Nanobody variants against rice acyl-CoA-binding domain-containing protein 2

A surface that mixes charged, polar and hydrophobic side chains asks a binder to cover the greasy patches without stranding the polar groups beside them. The largely helical site considered here, on acyl-CoA-binding domain-containing protein 2 from Oryza sativa subsp. japonica, poses this problem for a nanobody. All structures are computed, and every effect on binding is a prediction rather than a measurement.

Target sequence: MGLQEEFEEFAEKAKTLPDTISNEDKLLLYGLYKQATVGPVTTGRPGIFNLKDRYKWDAWKAVEGKSKEEAMADYITKVKQLLEEASASTS

Starting nanobody: EVQLVESGGGLVQPGGSLRLSCAASGFSSSSALMSWVRQAPGKGLEWIGTIISDGRIDYNPSLKSLVTISRDNSKNTLYLQMNSLRAEDTATYYCAAILDVLGSDGLGGFDYWGQGTTVTVSS

Numbering runs sequentially along each chain and follows no antibody scheme. Each step mutates the reference, meaning the best binder so far, and is compared with it.

In step 1, swapping F110->V into the starting design is predicted to boost binding greatly. Both side chains at this CDR3 position rest against target L51, so that contact alone does not explain the gain. Adjustments elsewhere may contribute: binder I98 reaches target L51, binder D58 meets target Y55, and binder G103 gains a backbone hydrogen bond with target K52. This variant becomes the reference.

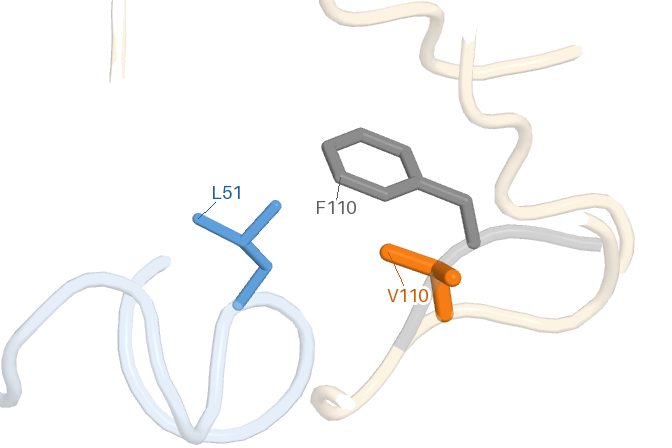
F110->V beside target L51, with the old side chain gray, the new one orange and the target's residues blue. Only one of the repeated predictions is pictured each time, with dashes for its possible hydrogen bonds; the discussion ignores those that don't recur across predictions.

If L33->F + D54->S + D111->Q is introduced in step 2, binding is expected to weaken. The CDR1 phenylalanine extends packing to target E24 and L27, and the CDR2 serine removes a negative charge near that glutamate. In CDR3, however, glutamine trades a salt bridge with target K52 for hydrogen bonds to the target backbone. The lost charge pair is one possible cost, although no mutation is isolated.

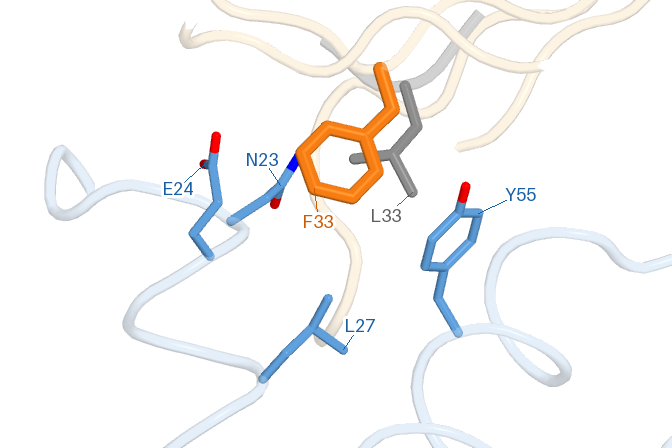
L33->F with target N23, E24, L27 and Y55.

Carrying I98->H + V101->L + L102->D in step 3, the binder is predicted to attach far less firmly. In the reference, these CDR3 residues cover target L51 and K52, N23 and L27, and K26, Y30 and K56, respectively. The variant cannot be placed reliably, so disruption of this packing by more polar or larger side chains remains an inference.

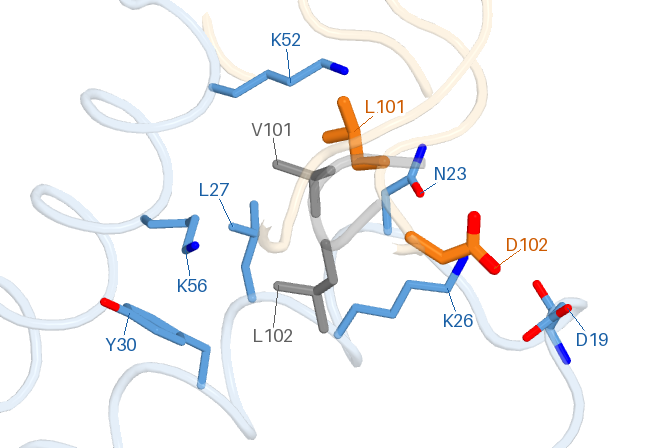
V101->L + L102->D among target residues including N23, K26, L27, Y30 and K56.

For G103->S + D105->Y + V110->F in step 4, the computed verdict is impairment. Within CDR3, serine still hydrogen-bonds to target K52, while tyrosine removes a like charge near target D53 but finds no stable partner. Phenylalanine returns to target L51, and binder W47, T50 and D58 lose their respective interactions with target R54, Y55 and R45. Reversal of step 1 plausibly contributes.

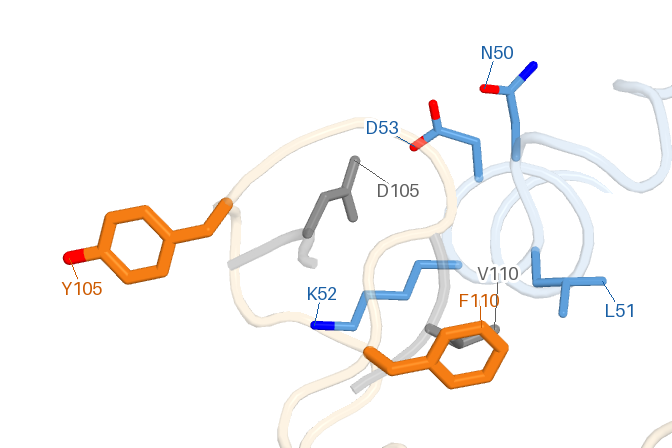
V110->F + D105->Y with target N50, L51, K52 and D53.

Step 5, L99->Y, gives what is modelled as a worse binder. Either residue at this CDR3 position bonds to target N23 through the backbone, so the ring adds no contact of its own. The cost may be indirect, since binder W47 leaves target R54 and binder G103 loses its bond to target K52, despite new bonds to target N23 and E24.

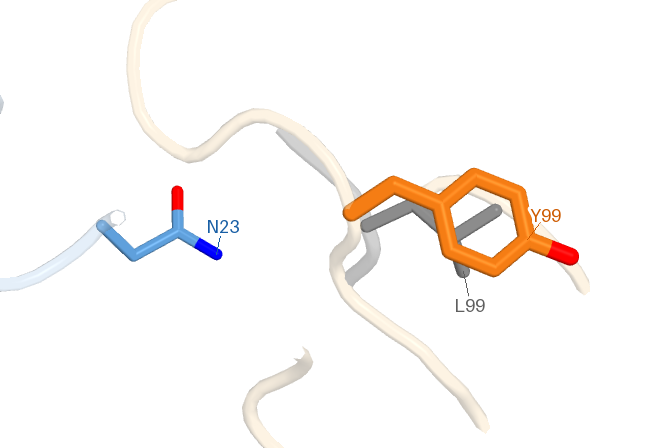
L99->Y beside target N23.

With V101->E + L102->M + G109->F in step 6, predicted binding weakens sharply. The CDR3 valine lies against target N23 and L27, the leucine against target K26, Y30 and K56, and the glycine shares a main-chain hydrogen bond with target K52. Burying a carboxylate or crowding the loop could be costly, but the variant's placement is too uncertain to tell.

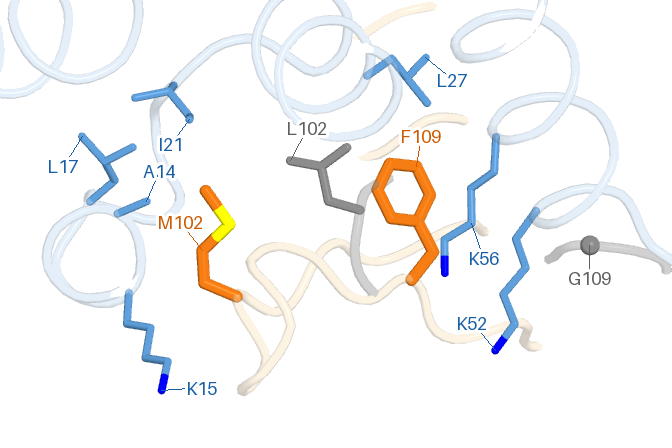
G109->F + L102->M, with the old binder overlaid on the new pose, near target residues including L17, I21, L27, K52 and K56.

Swapped into the reference in step 7, A32->L + L33->V + D58->V severely impairs modelled binding. In CDR1, A32 only grazes target N23, whereas L33 lies against target N23 and Y55. Binder D58, in CDR2, forms a salt bridge with target R45 and a hydrogen bond with target Y55, neither of which a valine side chain can supply. No dependable pose emerges to show which loss matters.

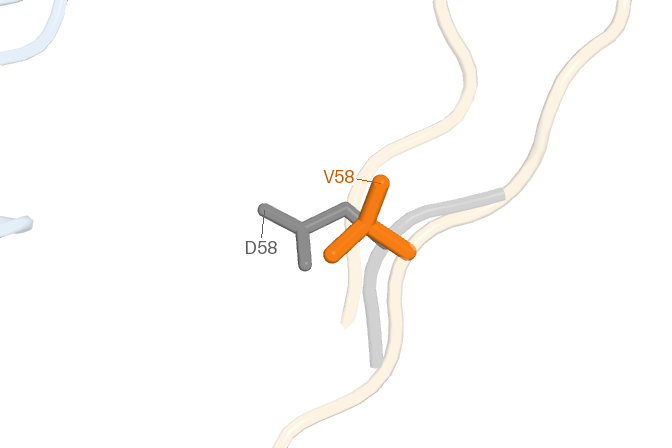
D58->V, with the old binder overlaid on the new pose and no target residue near enough to draw.

If G109->Q is introduced in step 8, binding is expected to stay about the same. In place of glycine's main-chain bond with target K52, the glutamine lies along target N50, L51 and K52 and hydrogen-bonds to the nearby backbone and to target D53. Binder I98 meanwhile leaves target L51, and binder G103 loses its bond to target K52. Gains and losses may cancel, and the mutation is not kept.

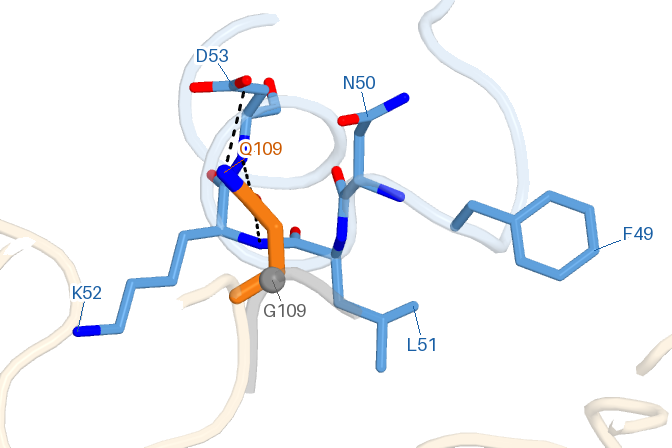
G109->Q with target F49, N50, L51, K52 and D53.

Carrying D54->N + D100->W in step 9, the binder is predicted to hold far less firmly. Asparagine hydrogen-bonds to target E24, while the CDR3 tryptophan gives up a salt bridge with target K26 and spreads over target N23, L27, K52, Y55 and K56. The pose shifts, and binder T50 loses its bond to target Y55. The broader packing apparently fails to repay these disturbances.

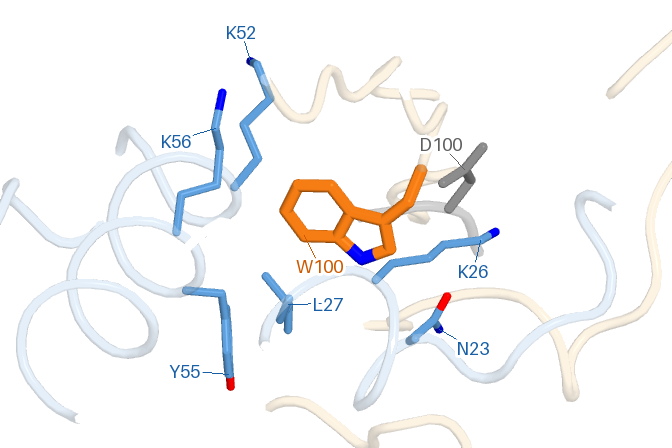
D100->W with target N23, K26, L27, K52, Y55 and K56.

For S29->I + V110->F in step 10, the predicted result is weaker binding. Neither residue at CDR1 position 29 engages the target consistently. Phenylalanine still touches target L51, but binder W47, T50 and D58 lose the same interactions as in step 4. Given step 1, the phenylalanine is the likelier cause.

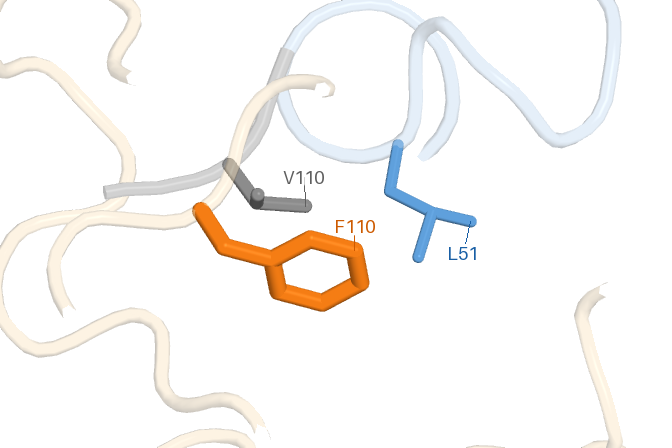
V110->F beside target L51.

Step 11, D54->E + I57->T + V110->F, is computed to give a poorer binder. In CDR2, the longer acid loses contact with target E24, and position 57 has no lasting partner before or after. Binder S31 gains contacts with target S22 and N23, yet phenylalanine again coincides with loss of the bond between binder T50 and target Y55.

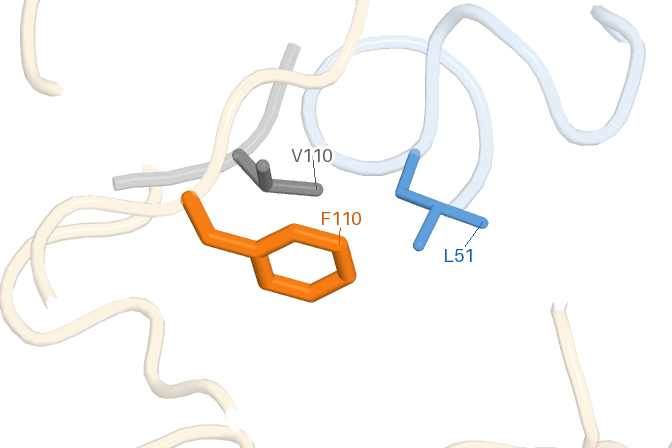
V110->F shown with target L51.

With S104->D in step 12, predicted binding weakens slightly. This CDR3 position keeps its backbone hydrogen bond with target K52, and the added charge gains no salt bridge. Binder G103 loses its bond to that lysine and binder V110 loosens from target L51, suggesting a small loop rearrangement.

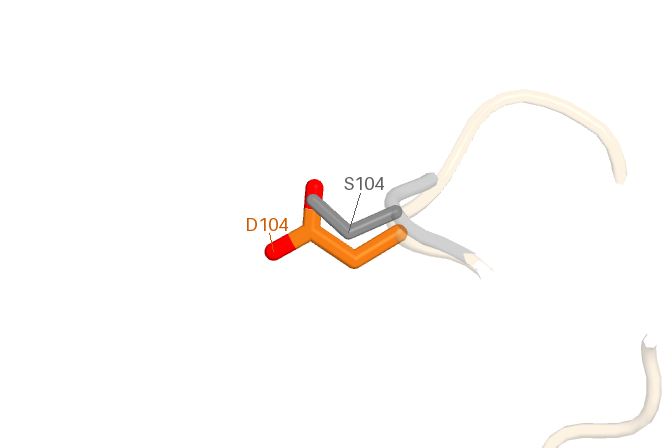
S104->D, with no target residue near enough to draw.

Swapped into the reference in step 13, L33->F + I52->L + G103->S boosts predicted binding. Phenylalanine keeps target N23 and Y55 and adds E24 and L27, while the CDR2 leucine stays against target Y55. Serine supplements the backbone bond to target K52 with a side-chain hydrogen bond. Wider packing and added polar contact may both help, but F33 and S103 each appeared in a poorer binder earlier, so credit belongs to the combination. It becomes the reference.

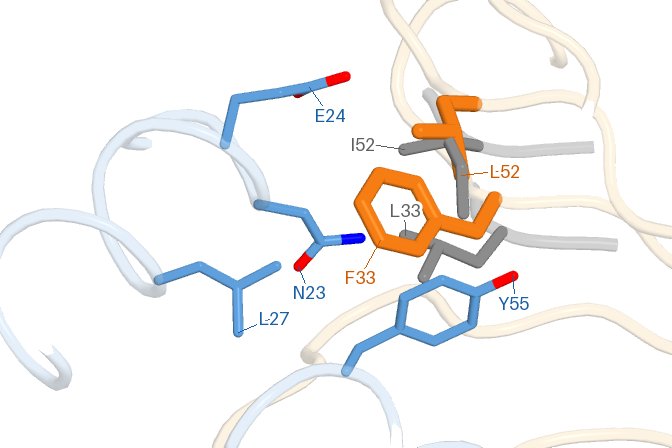
L33->F + I52->L with target N23, E24, L27 and Y55.

If S31->L + V110->Y is introduced in step 14, binding is expected to change little. Binder position 31 remains at the fringe of target N23. Tyrosine settles against target L51, which valine now only brushes, but binder T50 and S53 lose hydrogen bonds to target Y55 and E24, respectively. The exchange appears even, and the reference stands.

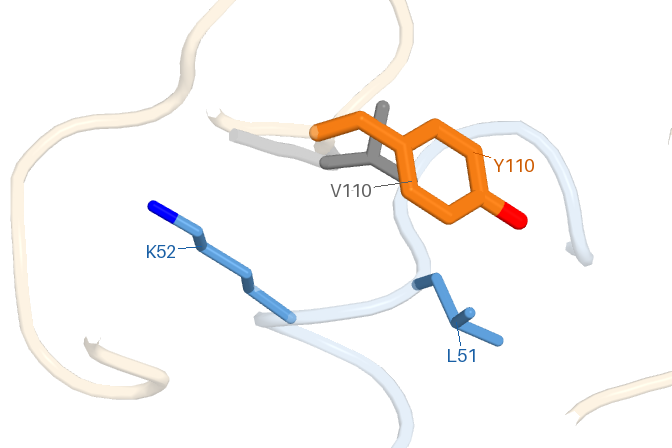
V110->Y with target L51 and K52.

Carrying D105->S + V110->Y in step 15, the binder is predicted to attach slightly more firmly. Serine preserves the backbone bond to target K52, and binder Y110 and I98 both meet target L51, although binder T50 loses its bond to target Y55. In step 14, binder D105 lay near target D53, so a neutral serine may avoid repulsion when the tyrosine is present. Both mutations are carried forward.

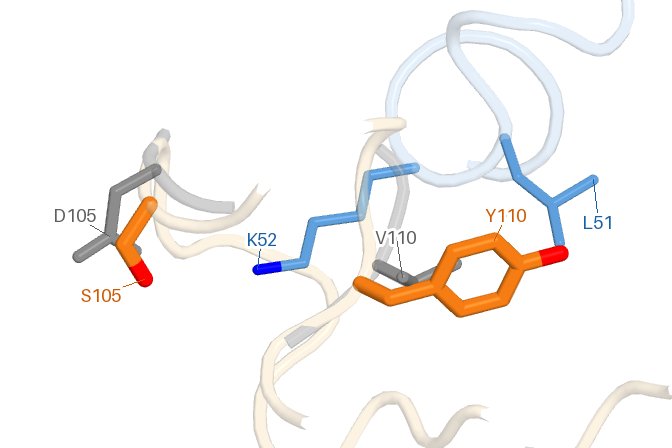
D105->S + V110->Y with target L51 and K52.

For F33->L + D54->S in step 16, the computed verdict is severe impairment. Leucine retains target N23 and Y55 but no longer reaches E24 or L27. Serine keeps a backbone bond to target E24 and removes the like charge, but also gives up packing there. Thinner coverage of this helix is a plausible cause, though the two effects cannot be separated.

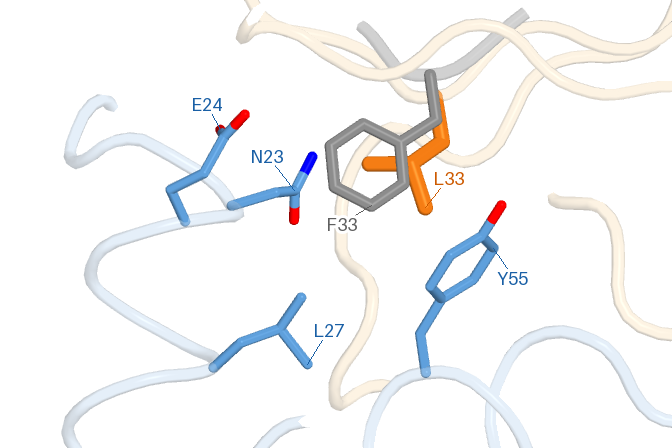
F33->L with target N23, E24, L27 and Y55.

Step 17, L52->V + G55->T, is modelled as a roughly neutral change. In CDR2, valine keeps target Y55 and adds E24, while position 55 remains without a regular partner. Binder S53 and D54 lose their hydrogen bonds to target E24, perhaps offsetting the new packing. The reference is retained.

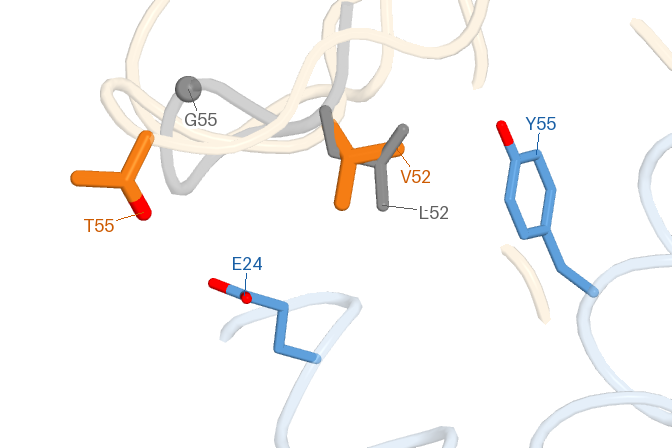
L52->V + G55->T with target E24 and Y55.

The best design overall is that of step 15, which differs from the start by L33->F + I52->L + G103->S + D105->S + F110->Y. It is predicted to bind far better than the start, with moderate confidence in the modelled interface.

Final sequence: EVQLVESGGGLVQPGGSLRLSCAASGFSSSSAFMSWVRQAPGKGLEWIGTILSDGRIDYNPSLKSLVTISRDNSKNTLYLQMNSLRAEDTATYYCAAILDVLSSSGLGGYDYWGQGTTVTVSS

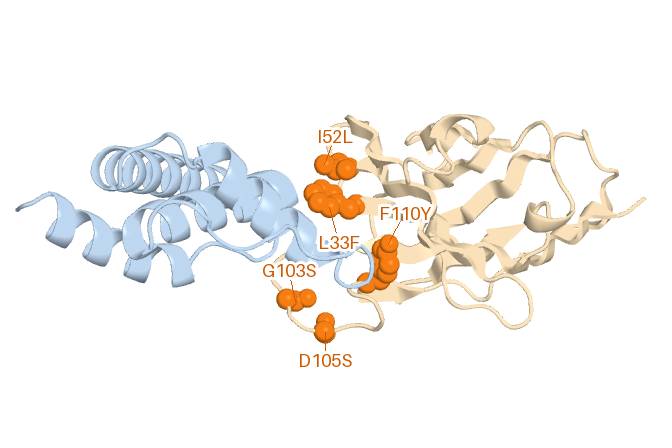
The final complex, with the target pale blue, the binder pale orange and side chains that differ from the start as orange spheres.

The predictions favor hydrophobic packing bordered by matched polar groups. Binder F33 spans target N23, E24, L27 and Y55, with an aliphatic residue at binder position 52 also covering that tyrosine. In CDR3, the favored designs keep aliphatic I98, V101 and L102, along with acidic D100 and D111 opposite target K26 and K52. Small serines at binder positions 103 and 105 bond to target K52, while binder S53, D54 and D58 supply polar contacts to target E24 and Y55. At binder position 110, valine outperforms phenylalanine, yet tyrosine is accommodated in a later background, so size alone is no guide.

The predictions disfavor tyrosine at binder position 99 and, mildly, aspartate at 104. They also disfavor combinations that put charge at binder positions 101 or 102, or that replace its aspartates at 54, 58, 100 or 111, although those effects are not isolated. Extra contacts alone do not ensure better predicted binding when existing ones are lost in exchange.